Designing a minibinder for a Gcp-like domain

A tryptophan sits near the end of a helix in our target, a Gcp-like domain-containing protein from Katanobacteria. Around its broad ring lies a site made of nonpolar helical surface, loops bearing aromatic side chains, and scattered charges. The binder is a 63-residue minibinder with three helices. All structures and binding effects described here come from computation, and none has been measured.

Target sequence: MSMKQHERSQYTVLIDSRQRVNKIVQLRLDGNVVDKLSGDIDIVVSLKFLLDKNGLTVSDISQFSAVSGEGSFTGIRVGHTIASVLNWVNGADPYNINPLKYFREPNIQIS

Starting binder: MEEELRRIVYEFLERLEEAPPSEIKDLTKEFLKSMKKVAPDMPPSRLVEIVEEVAKEFEKEQQ

Predicted starting complex, target first:
Amino acid sequence: MSMKQHERSQYTVLIDSRQRVNKIVQLRLDGNVVDKLSGDIDIVVSLKFLLDKNGLTVSDISQFSAVSGEGSFTGIRVGHTIASVLNWVNGADPYNINPLKYFREPNIQIS
Amino acid sequence: MEEELRRIVYEFLERLEEAPPSEIKDLTKEFLKSMKKVAPDMPPSRLVEIVEEVAKEFEKEQQ
Repeated sequence: MSMKQHERSQYTVLIDSRQRVNKIVQLRLDGNVVDKLSGDIDIVVSLKFLLDKNGLTVSDISQFSAVSGEGSFTGIRVGHTIASVLNWVNGADPYNINPLKYFREPNIQIS
Repeated sequence: MEEELRRIVYEFLERLEEAPPSEIKDLTKEFLKSMKKVAPDMPPSRLVEIVEEVAKEFEKEQQ
């Protein structure tokens, strides 16, 4: 049990696209943010830059996650889609990328 | 090929826009099966570039 955990440093990525002009891409190692980009950014372009800067490729990331909640409805769906595709290509679970704390009924784009 | 992949991504985003939360998982499953069938050998970095390119186009058309 324990021998697997400390020998497996895991890189993960969190995509937060809830705010159209303040999107965030975080690179995490064992849950700790080790690098990030934010702003009015392109998610995939920023991800590629962040991974290259850290000497990583997409295959080095064990899980991609996307933040859900209130904010840009289209932006949140795009972040979800990107995370799903990336997990799928890495052999991770592409269907449930949003930990339970963020999933909600459809956020109707009222604002 | 990339053209077919772009179409699959665009259609997925259209369906997501109208889908209730209960359908999202099944729609995602269908989408990824279609991507796997069309682009089994495409590099992951190129796949996500295409997804973002289509998503940006989709956002412009939804304004």

In each trial, a script applies one or more mutations to the reference, meaning the best design so far, and the result is compared with it. Mutated positions always belong to the binder.

Trial 1. We begin with P to A at position 21, L to I at position 47 and E to I at position 59. P21, in helix 2, rests against the target's P106. In helix 3, L47 grazes the target's V85, W88 and V89, and E59 lies against its T74. The combination is predicted to be deleterious. No reliable bound arrangement emerges, so there are no new contacts to read and no way to divide the blame.

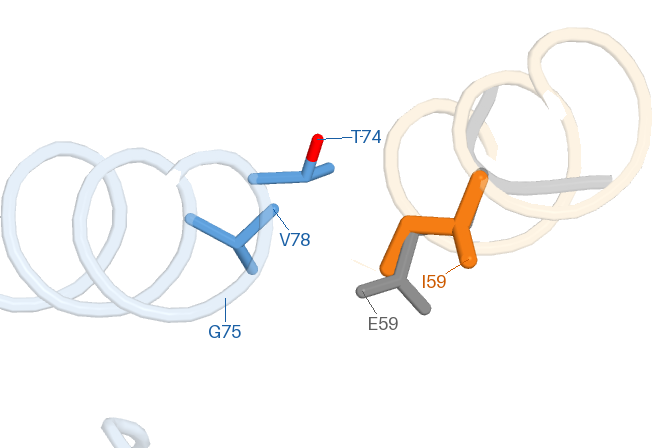
E to I at position 59 near the target's T74, G75 and V78, with the old side chain gray, the new one orange and target residues blue. The close-ups each come from a single predicted structure, whose polar contacts are dashed; only those that persist from model to model count as bonds in the text.

Trial 2. The mutations are L to I at position 13 and E to F at position 49. L13, in helix 1, only brushes the target's V78 and T81, while E49 forms a salt bridge with the target's K48. This design ranks lower, and its placement on the target is uncertain. Phenylalanine cannot pair with a lysine as glutamate does, which may matter, though the isoleucine could also contribute.

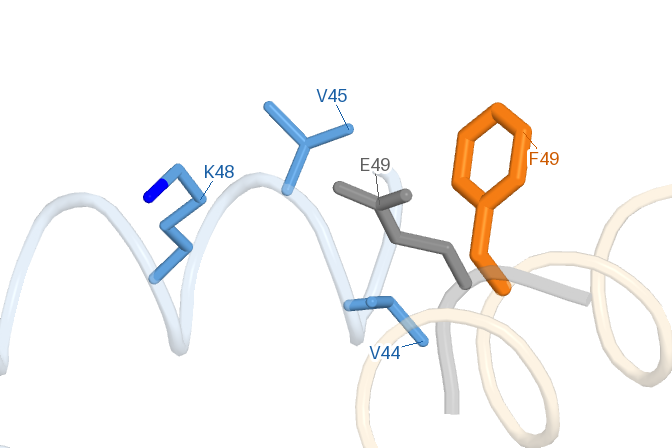
E to F at position 49, beside the target's V44, V45 and K48.

Trial 3. K to A at position 25 trims a helix 2 lysine that leans on the target's Y95. The mutation is predicted to be neutral, and the starting design remains the reference. Alanine hardly reaches the ring, suggesting that this particular contact with Y95 is dispensable.

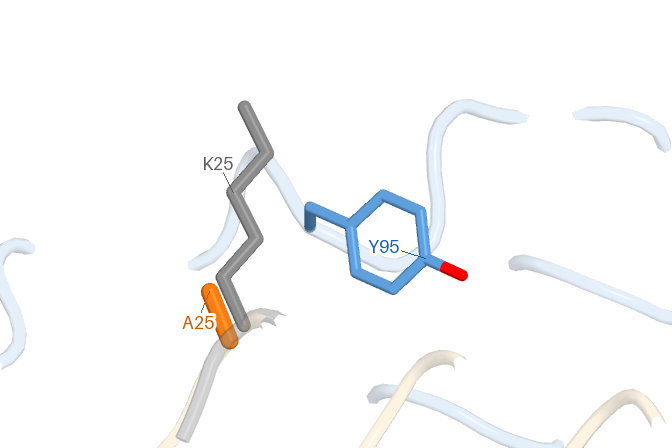
K to A at position 25, with the target's Y95.

Trial 4. V to A at position 48 shrinks a helix 3 side chain nestled against the target's V44 and L86. The prediction is essentially unchanged, and the mutation is not kept. Alanine still meets both residues, so a single methyl group seems enough for this nonpolar spot.

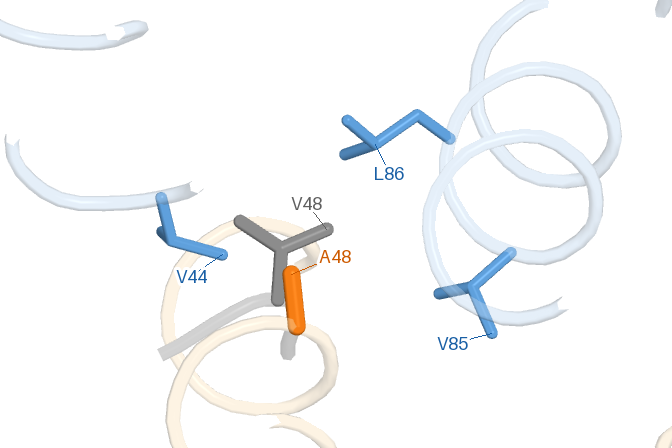
V to A at position 48, facing the target's V44, V85 and L86.

Trial 5. Next come F to L at position 12 and T to D at position 28. F12 lies on the target's T81, and T28 on its Y95. The pair is expected to hurt, and the model finds no convincing way to dock the binder. Losing aromatic surface could be responsible, as could placing a carboxylate where it may be partly shielded from water.

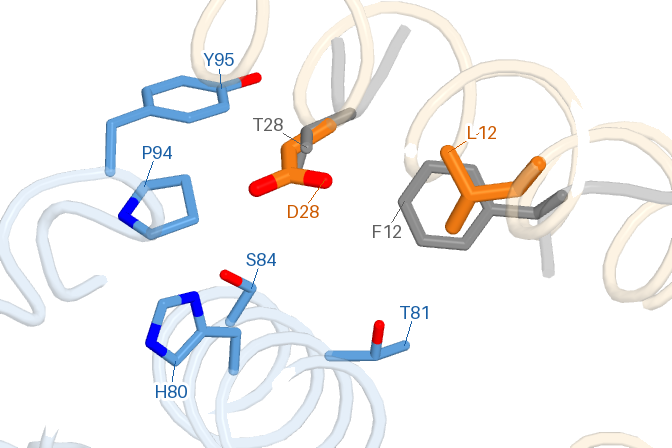
T to D at position 28 and F to L at position 12, with the target's H80, T81, S84, P94 and Y95.

Trial 6. E to R at position 49 reverses the charge of the residue paired with the target's K48. The variant is a poorer predicted binder, with no dependable bound structure. Arginine would put positive charge next to positive charge. Since the phenylalanine of trial 2 also removes the salt bridge, the simplest inference is that this position benefits from an acid.

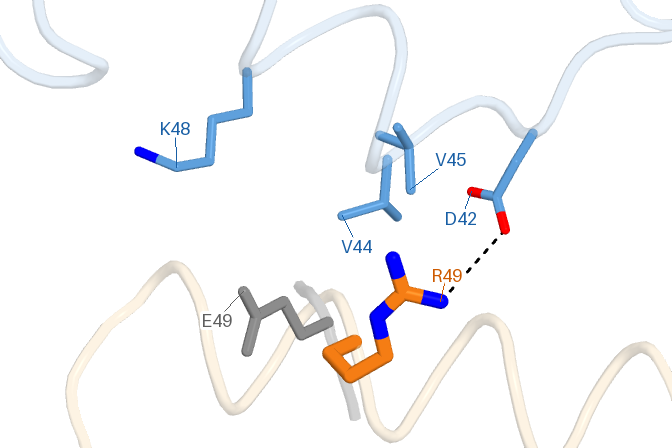
E to R at position 49, near the target's D42, V44, V45 and K48.

Trial 7. This trial combines P to Y at position 20 with E to S at position 52. P20 is a loop residue with no consistent target contact. E52, in helix 3, presses against the target's D42, I43 and V44 and hydrogen bonds to the backbone of I43, V44 and V45, with its negative charge close to that of D42. The design comes out far ahead in the prediction and becomes the reference.

S52 hydrogen bonds to D42 and still touches V44, while Y20 has no consistent partner. Elsewhere, the binder's L13 settles on T81, its V51 meets V85 and its L16 makes a backbone hydrogen bond with R77, although L32 leaves V85. Replacing repulsion with a hydrogen bond is the likely explanation, but the two mutations are not tested separately.

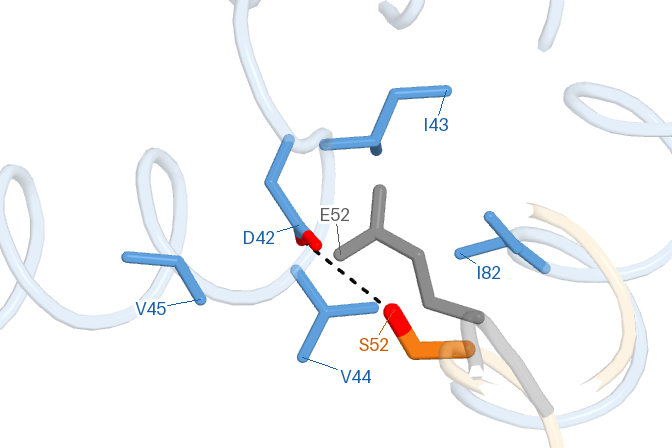
E to S at position 52, among the target's D42, I43, V44, V45 and I82.

Trial 8. L to F at position 13 enlarges the residue now resting on the target's T81. The mutation is predicted to be strongly beneficial and is carried forward. F13 spans both V78 and T81 of the target. The binder's A19 also gains a backbone hydrogen bond with R77, while its F31 loses contact with V85. The flat ring probably covers this helical surface more fully than leucine can.

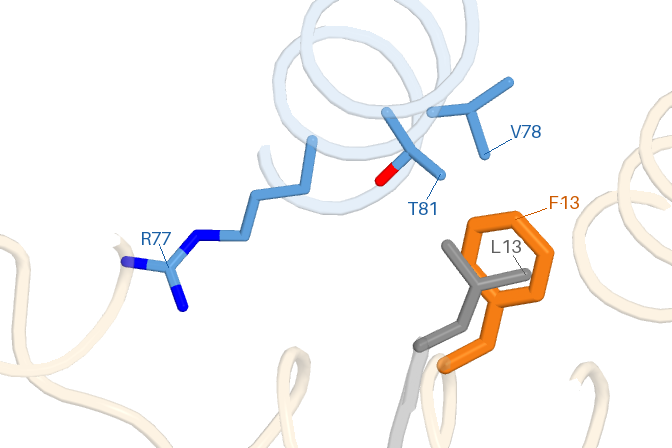
L to F at position 13, with the target's R77, V78 and T81.

Trial 9. The mutations are L to V at position 16, E to Y at position 17 and L to Y at position 32. L16 has its backbone hydrogen bond with the target's R77, and E17 touches F73 and hydrogen bonds to T74. L32, in helix 2, sits among the target's W88, P94 and Y95. The design ranks far lower and cannot be placed with confidence. Valine is less comfortable in a helix, and either tyrosine might crowd its neighbors, but these possibilities cannot be separated.

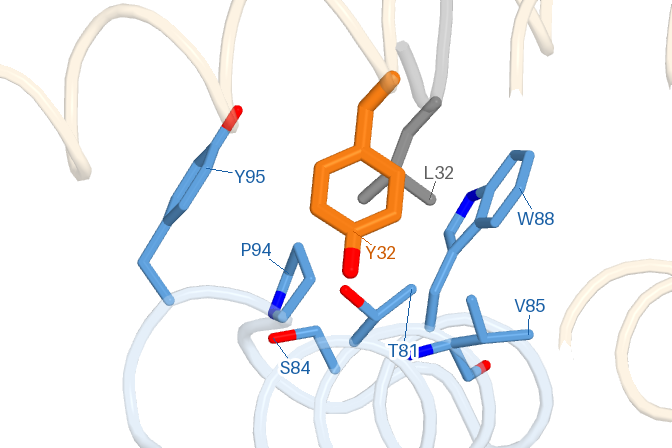
L to Y at position 32, with the target's T81, S84, V85, W88, P94 and Y95.

Trial 10. Here we have L to F at position 16, L to M at position 32 and E to S at position 59. The leucines contact the target's R77 and its W88, P94 and Y95 cluster, respectively, and E59 now has a salt bridge with the target's K23. The set is expected to hurt badly, and it yields no trustworthy complex. Serine cannot keep that salt bridge, though either leucine replacement might matter as much.

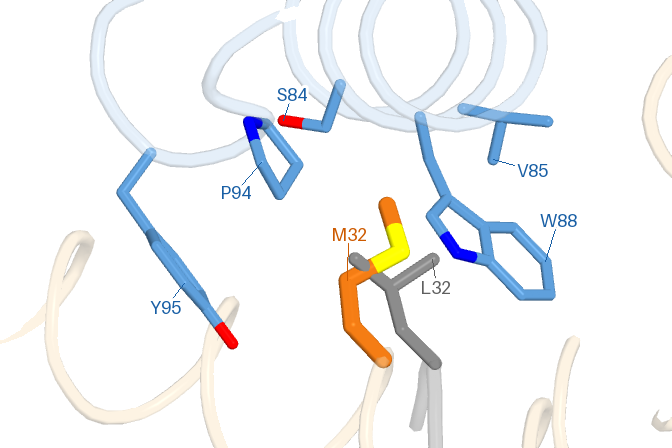
L to M at position 32, with the target's S84, V85, W88, P94 and Y95.

Trial 11. K to R at position 29 is paired with A to G at position 55. K29 lies along the target's Y95, and A55, in helix 3, against its V78. The pair falls far behind in the prediction. R29 keeps the contact with Y95, but G55 scarcely reaches V78, and the binder's M35, V48 and V51 lose their contacts with W88, V89 and V85, respectively. Glycine is the likelier culprit, since it removes a packing methyl group and tends to loosen helices.

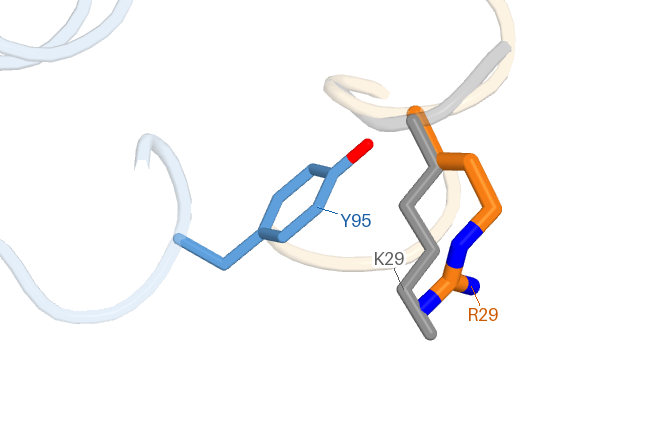
K to R at position 29, beside the target's Y95.

Trial 12. This trial makes A to R at position 19 and K to E at position 36. A19, in the loop after helix 1, has a backbone hydrogen bond with the target's R77, and K36 rests on the target's W88. The result is a much poorer predicted binder. R19 only grazes R77, without the hydrogen bond, while E36 still touches W88. Repulsion between the arginines is plausible, and glutamate may also suit the electron-rich tryptophan ring less well than lysine.

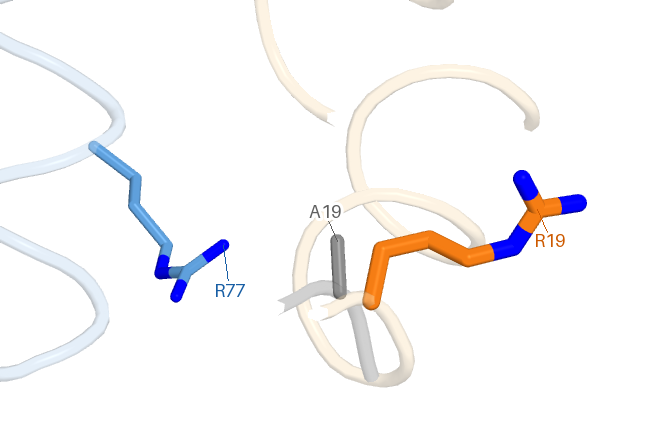
A to R at position 19, near the target's R77.

Trial 13. L to M at position 32 returns, now with S to M at position 52. L32 occupies the target's W88, P94 and Y95 cluster, and S52 sits against its V44. The combination is predicted to be strongly deleterious, leaving the binding geometry unresolved. Methionine at 52 is bulkier than serine and lacks its hydroxyl, which may be awkward so near the target's backbone. The methionine at 32 is equally under suspicion.

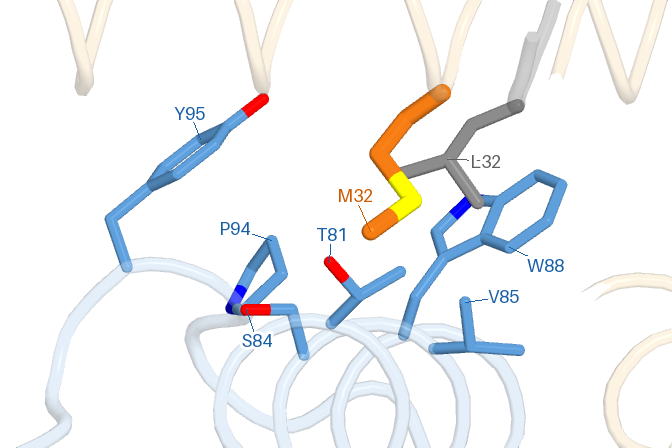
L to M at position 32, surrounded by the target's T81, S84, V85, W88, P94 and Y95.

Trial 14. Now come A to Q at position 19 and L to W at position 32, changing the residue bonded to the target's R77 and the one tucked beside its W88, P94 and Y95. The design ranks far lower, with no credible docked structure. Tyrosine, methionine and tryptophan at 32 have now all appeared in much poorer predicted binders. Leucine's shape may fit this recess especially well, although every replacement comes with other mutations.

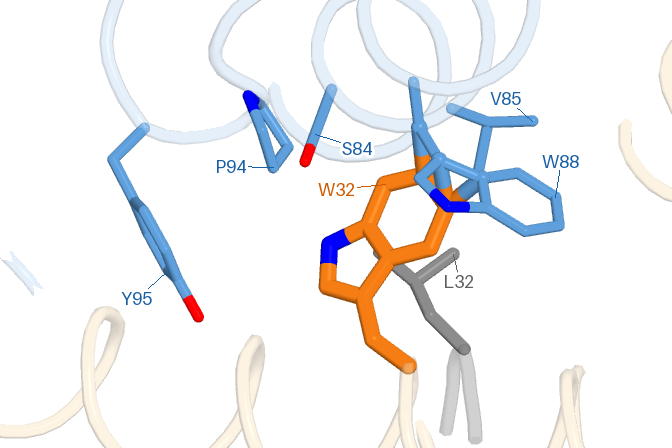
L to W at position 32, with the target's S84, V85, W88, P94 and Y95.

Trial 15. S to A at position 34 alters a helix 2 residue with no regular target contact. The mutation is predicted to be neutral and is not adopted. Alanine finds no partner either, as befits a position away from the interface.

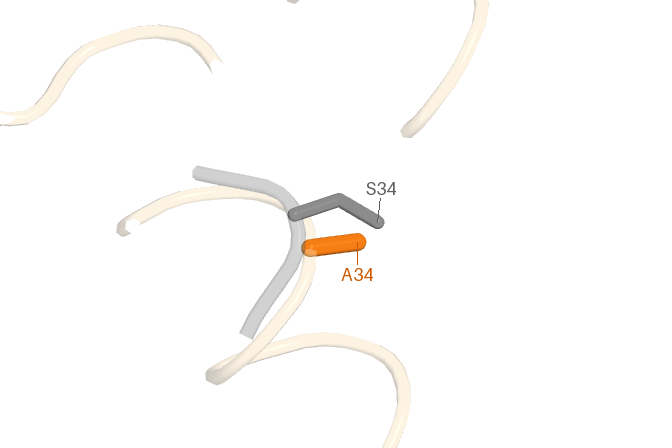
S to A at position 34, with no target residue close enough to be drawn.

Trial 16. The mutations are K to R at position 29, P to K at position 44 and V to A at position 48. K29 contacts the target's Y95, P44 its V89, and V48 its V44, L86 and V89. Together they are expected to help, and the design becomes the reference.

R29 stays on Y95, the binder's K44 reaches W88 as well as V89, and A48 only skims the nonpolar surface. The binder's S52 gains hydrogen bonds to the backbone of the target's I43 and V44, and E49 packs against the target's K48, while K56 loses its salt bridge with D42. A longer side chain by the tryptophan and a smaller one at 48 may let helix 3 seat differently, but no single mutation can take the credit.

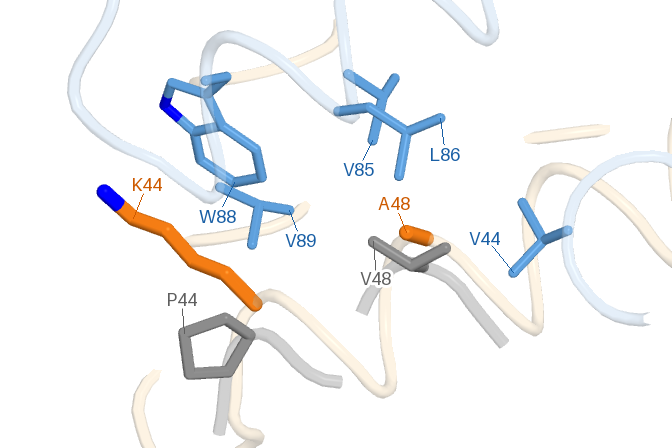
V to A at position 48 and P to K at position 44, with the target's V44, V85, L86, W88 and V89.

Trial 17. K to A at position 56 shortens a lysine that now forms a salt bridge with the target's D40 and lies across I41 and D42. The variant comes out behind in the prediction. A56 has no lasting target contact, and the binder's S52 loses its hydrogen bond to the I43 backbone. The lysine probably both complements this acidic loop and steadies helix 3 against it.

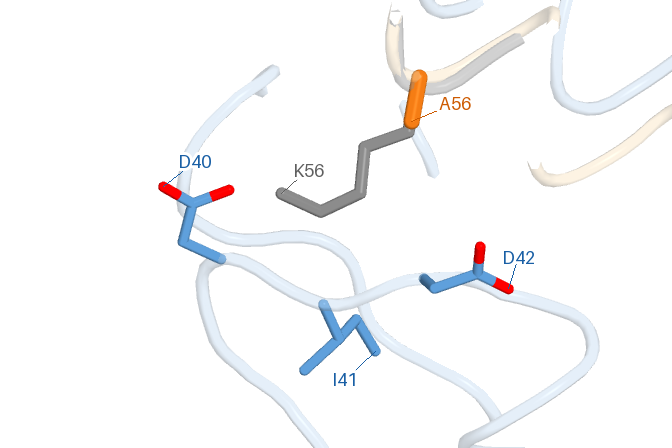
K to A at position 56, with the target's D40, I41 and D42.

The best design overall comes from trial 16. It carries F13, Y20, R29, K44, A48 and S52, has a confidently modelled interface, and is a far better predicted binder than the start. In this model, its Y20 rests on the target's P106.

Final binder: MEEELRRIVYEFFERLEEAYPSEIKDLTREFLKSMKKVAPDMPKSRLAEIVSEVAKEFEKEQQ

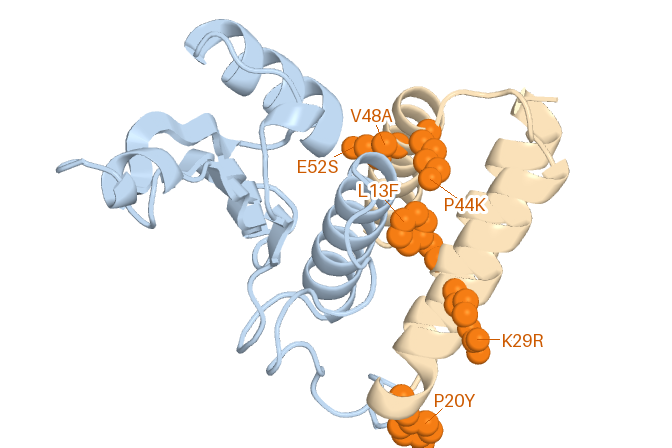
The whole final complex, with the target pale blue, the binder pale orange and side chains that differ from the start as orange spheres.

So what does this target want? Along its helix bearing V78 and T81, the predictions favor nonpolar cover from the binder: phenylalanine at 13 most clearly, supported by F12 and A55. Nearby, the binder's L16 and A19 make backbone hydrogen bonds with the target's R77. Around the target's W88 and Y95, the favored designs keep leucine at 32, with the long side chains of R29, K36 and K44 against the rings.

On helix 3, the predictions favor matching the target's charges: an acid at binder position 49 for K48, a lysine at 56 for the D40 loop, and probably a small hydrogen-bonding residue at 52 beside D42. The binder's E59 adds a salt bridge with K23. Binder positions 25, 34 and 48 tolerate alanine.

The predictions argue most directly against reversing the charge at 49 or trimming the lysine at 56. On the weaker evidence of combined mutations, they also discourage glutamate or methionine at 52, glycine at 55, and replacing the binder's L16, A19 or L32.